Editing a nanobody against a Helicobacter pylori zinc finger protein

The target was the CHC2 zinc finger domain-containing protein from Helicobacter pylori.

Target sequence: MIINFEGLKNIVSVVDVVEKYLDLHKCGANLKACCPFHDERSASFFISQEKNLFKCFGCGVSGDAFKFLQEFKKISFTEAIQEIASMYNYPLEYDNNEEKQEKKG

Starting nanobody, numbered sequentially along the chain: QVQLQESGGGLVQAGGSLRLSCTASGRLFSDTIMGWFRQAPGKDREFVAAIFWIDGSADNAGSVKGRFTISRDNAKNTVYLQMNSLKPEDTAVYYCAADDFSTYDGGNIEGYWGQGTQVTVSS

Co-folded model of the target and the binder:
Amino acid sequence: MIINFEGLKNIVSVVDVVEKYLDLHKCGANLKACCPFHDERSASFFISQEKNLFKCFGCGVSGDAFKFLQEFKKISFTEAIQEIASMYNYPLEYDNNEEKQEKKG
Amino acid sequence: QVQLQESGGGLVQAGGSLRLSCTASGRLFSDTIMGWFRQAPGKDREFVAAIFWIDGSADNAGSVKGRFTISRDNAKNTVYLQMNSLKPEDTAVYYCAADDFSTYDGGNIEGYWGQGTQVTVSS
Repeated sequence: MIINFEGLKNIVSVVDVVEKYLDLHKCGANLKACCPFHDERSASFFISQEKNLFKCFGCGVSGDAFKFLQEFKKISFTEAIQEIASMYNYPLEYDNNEEKQEKKG
Repeated sequence: QVQLQESGGGLVQAGGSLRLSCTASGRLFSDTIMGWFRQAPGKDREFVAAIFWIDGSADNAGSVKGRFTISRDNAKNTVYLQMNSLKPEDTAVYYCAADDFSTYDGGNIEGYWGQGTQVTVSS
């Protein structure tokens, strides 16, 4: 289990992560792009900088930077954390002392 | 909470024009996106157009580009879809939608939807 995820979440920008993959264009105080999750070539993918969230208005996929990577690269949440941590040079800390669970009989 | 009410649907001949309206009741935030979707019988709902509420920047689906124009009137809390050069393929129920990112629940962002208005284009 990653025990310092909240520290990473507090510094991660959805804009920083998404701009590595998509061409972002200004839309007032926010950003837009063509959605990578469906075949439409309209600019229906939006980022709220204030809320640090994205949403594709066209297909409904939405969330934070970690959700973006999970959907975009088809990877797990843990894998997305590891990739974003690498982008930010954020040393992840793991809890290796998980309690063992008793099997029910 | 935002409630959406569409109007302006109806029957029109091919080549004609129609203007849909969608009025929002409730508070609209600066990062609100509003727009239109449509669903023809037996087909999936598809994106038509969206507009960013605060500055009016907009985009359209490729299938309607050049024929449909989305716009808004801040004073009336209303978005419009001007539909020109209508084709029988444009026949659908048209839904107004809005998203203000305020409904984020840690996993997803739910939007607001109107009840729909029928547009029928005859040949």

All structures and effects on binding described here were computed with a model, and none were measured.

Trial 1. Changing Phe52 to Trp in the binder's CDR2 was favored by the calculation and carried forward. Phenylalanine had rested against target Cys27, Asn30 and Phe46. Tryptophan kept Asn30 and Phe46 and exchanged Cys27 for Ser48, while binder Ser57 gained a hydrogen bond to the backbone of target Gly28. The broader ring probably covered this patch more fully.

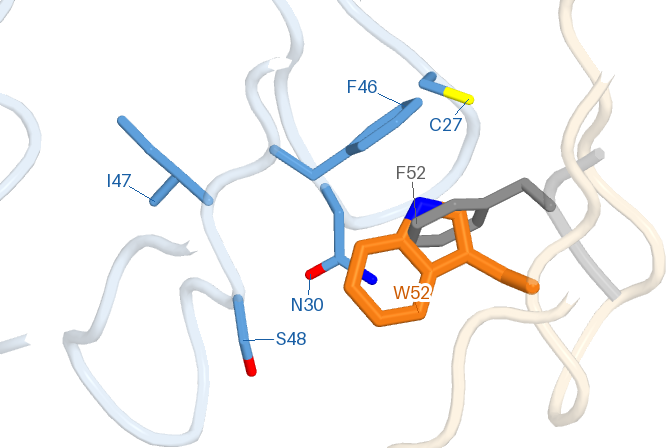
Phe52 to Trp near target Asn30, Phe46 and Ser48, with the old side chain in gray, the new one in orange and target residues in blue. Here and below, any dashes link polar atoms that lie close in one sampled model; the description keeps to bonds found in a majority of the models.

Trial 2. Asp31 to Gly in CDR1 scored level with the best design so far and was not kept. Aspartate had formed a salt bridge with target Lys51 but also sat near the like charge of Glu50. Glycine made no lasting contact, so losing an attraction and a repulsion together may have canceled out.

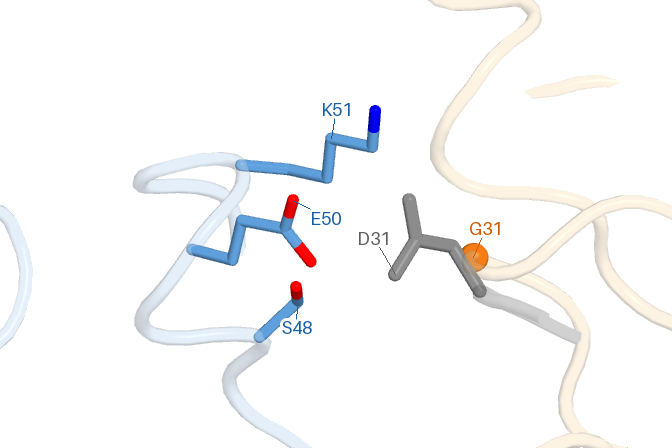
Asp31 to Gly beside target Ser48, Glu50 and Lys51.

Trial 3. The calculation disfavored Asp99 to Gln in CDR3, and aspartate stayed. Glutamine still lay against target Lys55 and Phe57, but a neutral amide could not preserve the salt bridge to Lys55. This pointed to the negative charge as the useful feature.

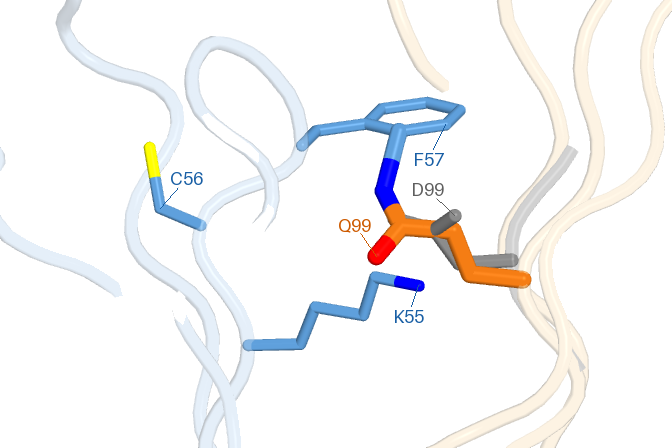
Asp99 to Gln beside target Lys55 and Phe57.

Trial 4. Asp55 to Ser in CDR2, together with Asp99 to Pro, scored far below the best design so far and was dropped. Binder residue 55 went from grazing target Gly28 and Ala29 to contacting Cys27, and proline lost the salt bridge to target Lys55. The binder also shifted, separating its Asp31 from target Lys51. The missing charge at position 99 was a plausible cause, though the effects of the two edits could not be separated.

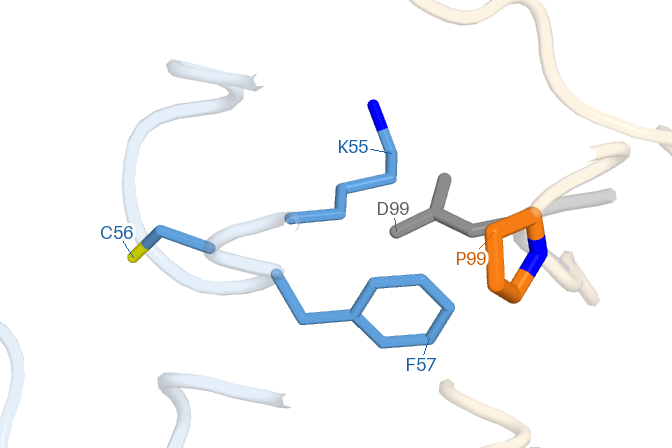
Asp99 to Pro beside target Lys55 and Phe57.

Trial 5. Phe101 to Tyr in CDR3 scored above the best design so far and was adopted. The ring kept its contacts with target Ser48, Leu53, Phe54 and Lys55, and the residue now made hydrogen bonds to the backbone of target Phe46 and Lys55. Tyrosine differs only by a hydroxyl, so it apparently added polar bonding without sacrificing the existing fit.

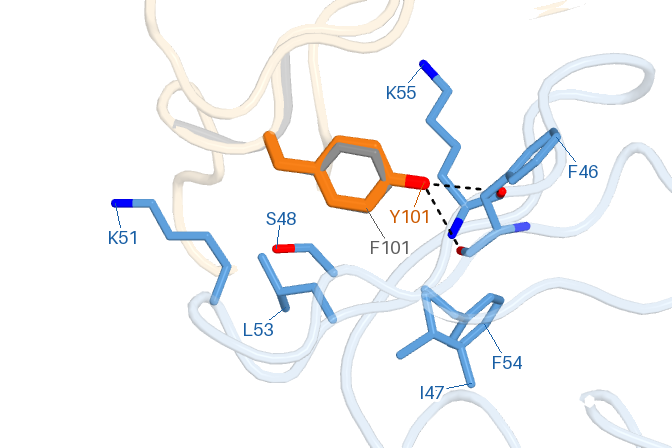
Phe101 to Tyr among target Phe46, Ser48, Leu53, Phe54 and Lys55.

Trial 6. Tyr104 to Pro in CDR3 was strongly disfavored and was discarded. Tyrosine had leaned on target Leu53, whereas the proline variant could not be placed reliably on the target. Proline removes the aromatic ring and restricts the backbone, either of which might have unsettled the loop.

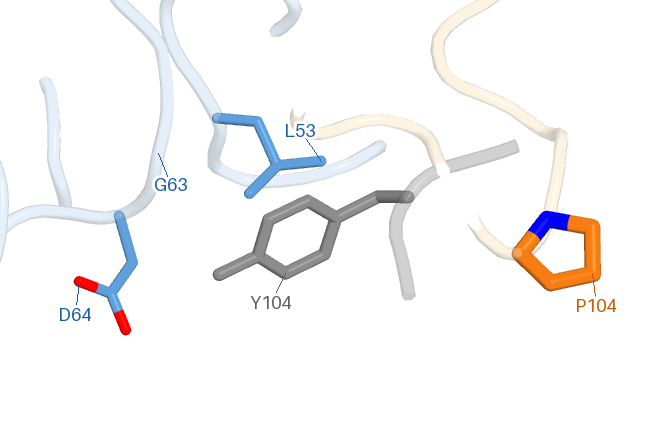
Tyr104 to Pro near target Leu53 and Gly63, with the variant laid onto the earlier design's pose.

Trial 7. The calculation favored Asp31 to Ser combined with Gly107 to Asn in CDR3, and both were carried forward. Serine kept the contact with target Lys51, while position 107 only skimmed target Ser62 and Lys67 before and after. Binder Tyr104 gained a contact with target Gly63. A neutral residue near target Glu50 or a subtly reshaped CDR3 may have helped, but neither edit was tested alone.

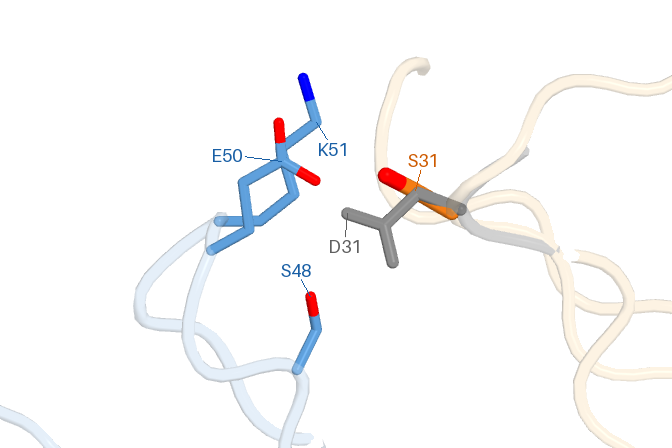
Asp31 to Ser beside target Ser48, Glu50 and Lys51.

Trial 8. Ser57 to Gly and Asp59 to Thr, both in CDR2, together scored above the best design so far and were kept. Position 57 largely let go of target Cys27. Threonine replaced aspartate's salt bridge to target Lys32 with a hydrogen bond and added contacts with Cys27 and Phe46. Its hydroxyl and methyl groups seemed suited to this partly polar, partly greasy spot, although the gain belonged to the pair.

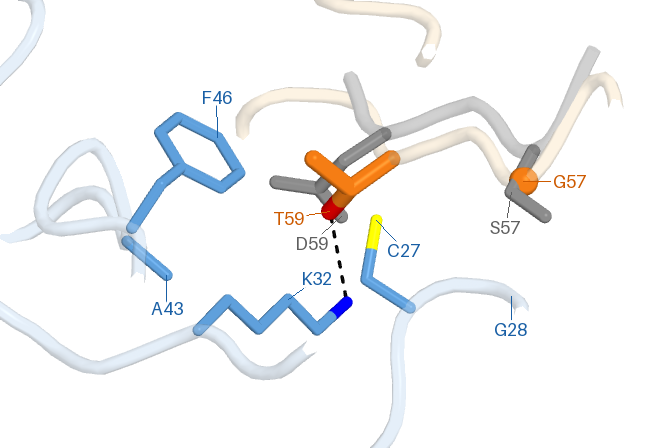
Asp59 to Thr and Ser57 to Gly near target Cys27, Gly28, Lys32 and Phe46.

Trial 9. Ala58 to Ser in CDR2 left the calculated result essentially unchanged, so alanine remained. Both residues only brushed target Cys27, and the added hydroxyl found no partner on the target. Binder Thr59 lost its contact with Cys27 at no evident cost.

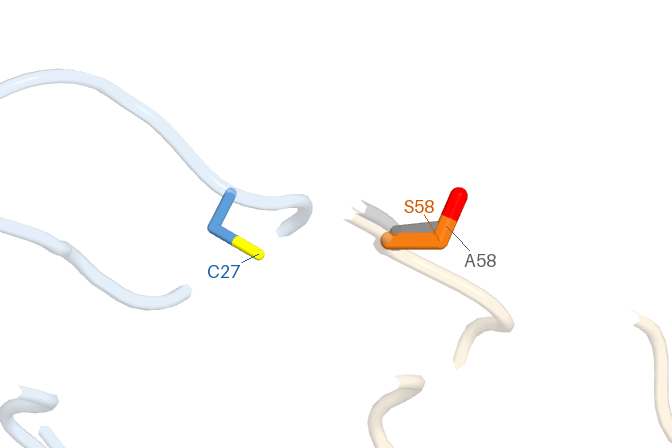
Ala58 to Ser near target Cys27.

Trial 10. Asp99 to Asn with Tyr104 to Leu was disfavored, and neither was retained. Asparagine offered target Lys55 a hydrogen bond in place of the salt bridge, while leucine lost tyrosine's contacts with target Leu53 and Gly63. In the framework, binder Phe47 left target Phe57 for Ala43 and Phe46. Either edit could have hurt, and the charge loss echoed the glutamine result.

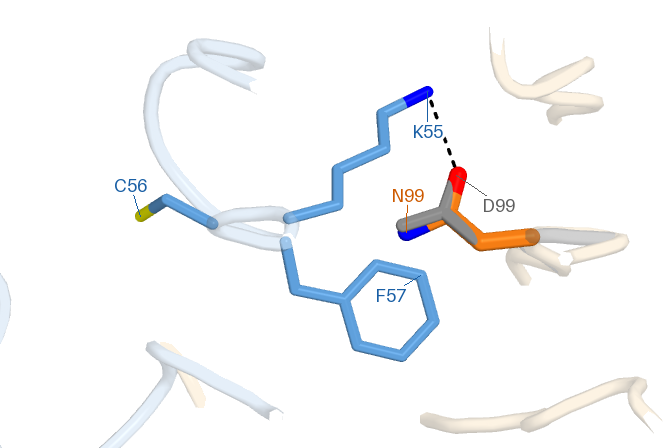
Asp99 to Asn beside target Lys55 and Phe57.

Trial 11. With Trp52 to His, the design scored far below the best design so far, and tryptophan stayed. By this stage tryptophan spanned target Cys27, Asn30, Phe46, Ile47 and Ser48. Histidine reached only Asn30, to which it made a hydrogen bond. That bond evidently could not compensate for the surface left uncovered by a smaller, more polar ring.

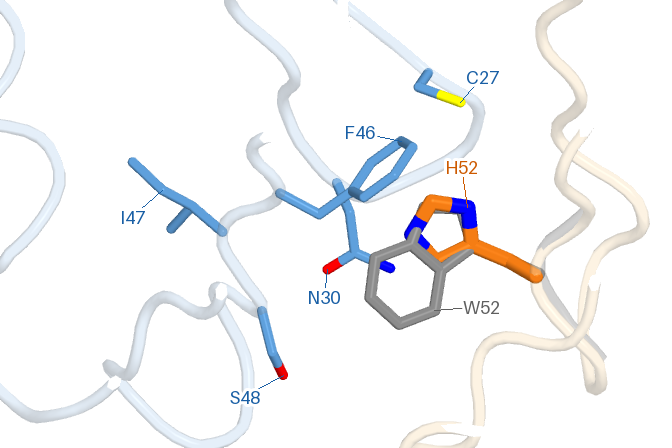
Trp52 to His near target Cys27, Asn30, Phe46, Ile47 and Ser48.

Trial 12. Ile33 to Leu in CDR1, paired with Asp99 to Gly, was heavily disfavored and set aside. Isoleucine had nestled against target Phe46 and Phe57, and aspartate had paired with Lys55. The model found no dependable arrangement for the new complex, so the cause was uncertain. Glycine necessarily removed the salt bridge, and leucine's own effect remained unknown.

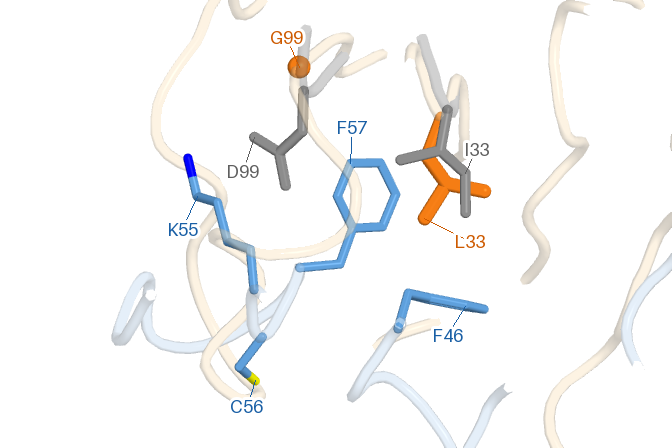
Asp99 to Gly and Ile33 to Leu near target Phe46, Lys55 and Phe57, with the variant laid onto the earlier design's pose.

Trial 13. The calculation was indifferent to Asn108 to Thr in CDR3, which was not adopted. Each side chain made only glancing contact with target Ser62, so exchanging small polar groups at this edge probably had little to act on.

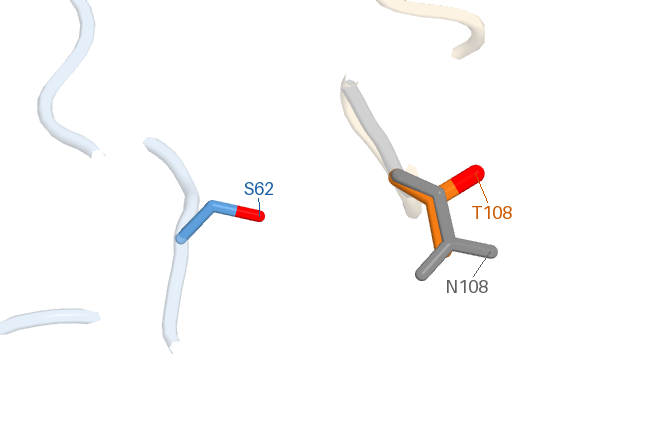
Asn108 to Thr near target Ser62.

Trial 14. Gly57 to Ala scored about even with the best design so far, and glycine was retained. Alanine made firmer contact with target Cys27, but binder Thr59 lost its own contact there. One small contact seemed simply to replace another.

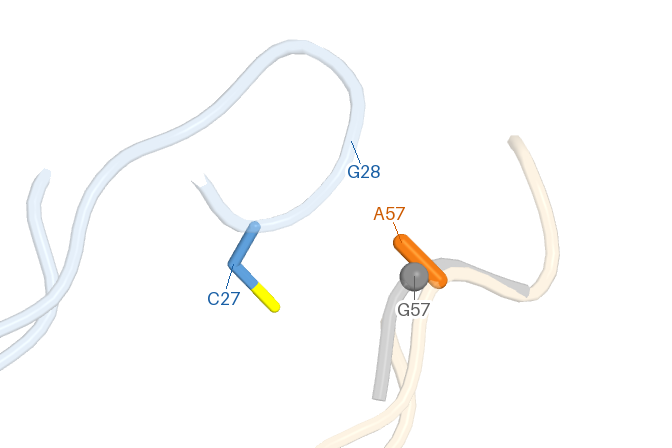
Gly57 to Ala near target Cys27 and Gly28.

Trial 15. Trp52 to Tyr plus Tyr104 to Phe scored far below the best design so far and was rejected. No trustworthy binding geometry emerged, leaving no new contacts to compare. Tyrosine may have covered less of the patch around target Phe46 than tryptophan had, but the hydroxyl removed near target Leu53 and Gly63 could also have mattered.

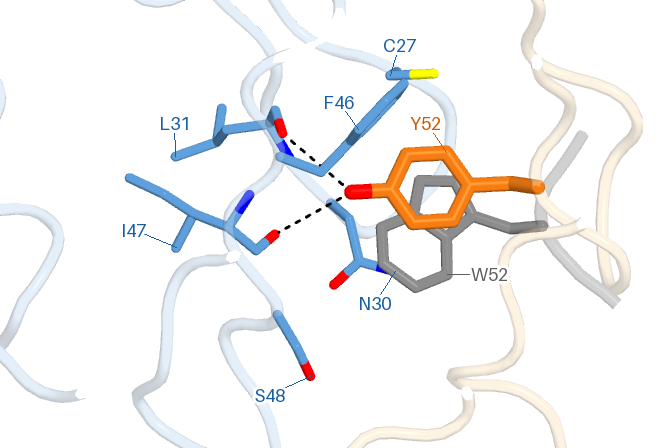
Trp52 to Tyr near target Cys27, Asn30, Phe46, Ile47 and Ser48.

Trial 16. The calculation disfavored Ala50 to Thr with Thr59 to Ala, both in CDR2, and the pair was dropped. Position 50 still touched target Phe46 and Phe57. Position 59 lost its hydrogen bond to target Lys32 and its contact with Cys27, and binder Trp52 came away from target Phe46. These losses, perhaps with crowding at position 50, appeared to outweigh new contacts at target Ser42 and Ala43.

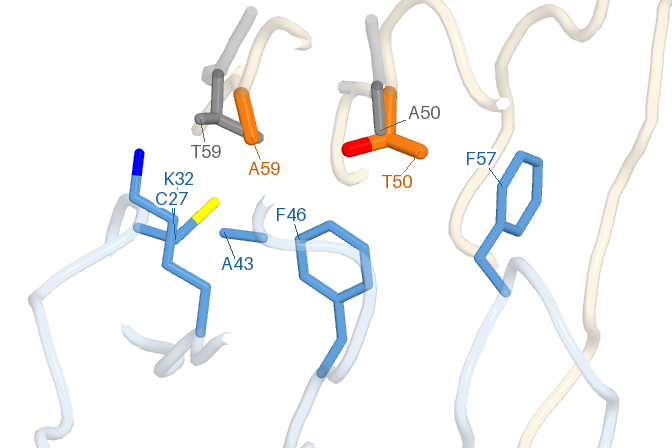
Thr59 to Ala and Ala50 to Thr near target Cys27, Lys32, Phe46 and Phe57.

Trial 17. Ala50 to Phe scored far below the best design so far, so alanine was kept. Its methyl group had fitted against target Phe46 and Phe57, and with phenylalanine the model could not settle on a convincing complex. Although an aromatic ring might seem a good match for these neighbors, there was probably no room for one.

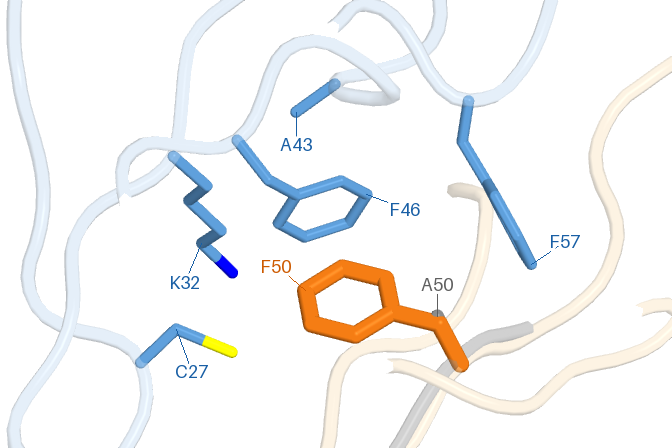
Ala50 to Phe near target Phe46 and Phe57, with the variant laid onto the earlier design's pose.

Trial 18. Glu110 to Ser in CDR3 was neither favored nor disfavored, and it was not carried forward. Both residues had only marginal contact with target Lys55. Unlike binder Asp99, this glutamate had formed no salt bridge, which likely explained why its charge was dispensable.

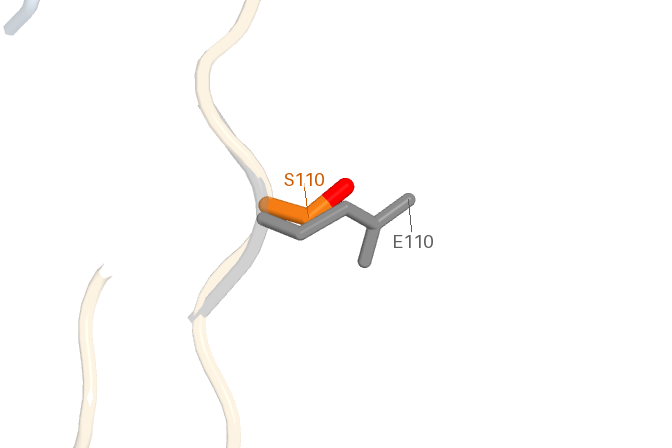
Glu110 to Ser, with no target residue close enough to be drawn.

Trial 19. Tyr101 to Phe together with Ile109 to Ala in CDR3 was strongly disfavored and was not kept. Phenylalanine preserved the ring contacts but lost the hydrogen bonds to the backbone of target Phe46 and Lys55. Alanine gave up isoleucine's contacts with target Leu53 and Ser62, along with a backbone hydrogen bond to Lys55. Trial 5 had already shown the value of tyrosine, and the shorter side chain at position 109 probably added to the loss.

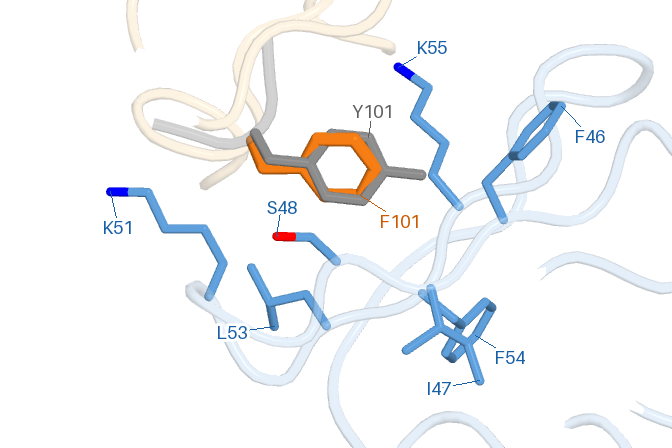
Tyr101 to Phe among target Phe46, Ser48, Leu53, Phe54 and Lys55.

The best design overall came from trial 8 and carried Asp31 to Ser, Phe52 to Trp, Ser57 to Gly, Asp59 to Thr, Phe101 to Tyr and Gly107 to Asn. It scored far above the start, and its interface was predicted with confidence.

Final sequence: QVQLQESGGGLVQAGGSLRLSCTASGRLFSSTIMGWFRQAPGKDREFVAAIWWIDGGATNAGSVKGRFTISRDNAKNTVYLQMNSLKPEDTAVYYCAADDYSTYDGNNIEGYWGQGTQVTVSS

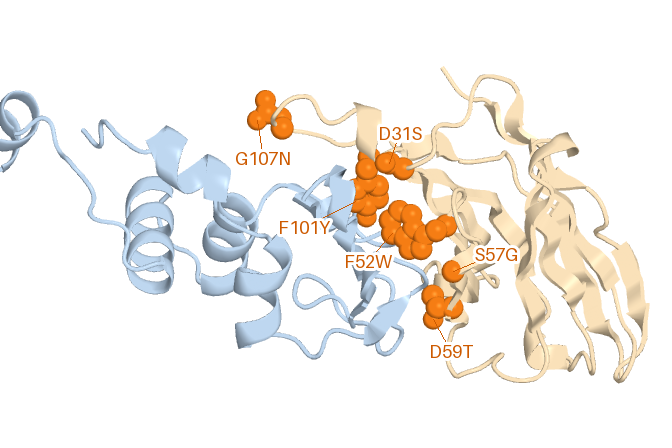
The final complex, with the target in pale blue, the binder in pale orange and the side chains that differ from the start as orange spheres.

The predictions favored a binder that enclosed target Phe46 and Phe57 with well-fitted nonpolar groups. Binder Ile33 and Ala50 met both rings, while Phe37, Phe47 and Ala97 surrounded target Phe57, though these last three were never varied. Position 52 did best with the broad ring of tryptophan, and position 50 with a small side chain.

Around target Leu53 and Lys55, the calculation favored a negative charge at binder position 99 and a tyrosine at 101 able to bond with the target backbone. Tyr104 and Ile109 supplied bulky contacts there, and every variant that replaced either fared worse, although mostly alongside another edit. Small, neutral, polar residues suited binder position 31, where serine bonded to target Glu50 in the final model, and position 59 beside target Lys32, though both arrived in paired edits.

The predictions argued against removing the charge at binder position 99, shrinking the ring at 52, adding bulk at 50 or placing proline at 104. The modest edits tried singly at the fringe, at binder positions 57, 58, 108 and 110, made little difference to predicted binding.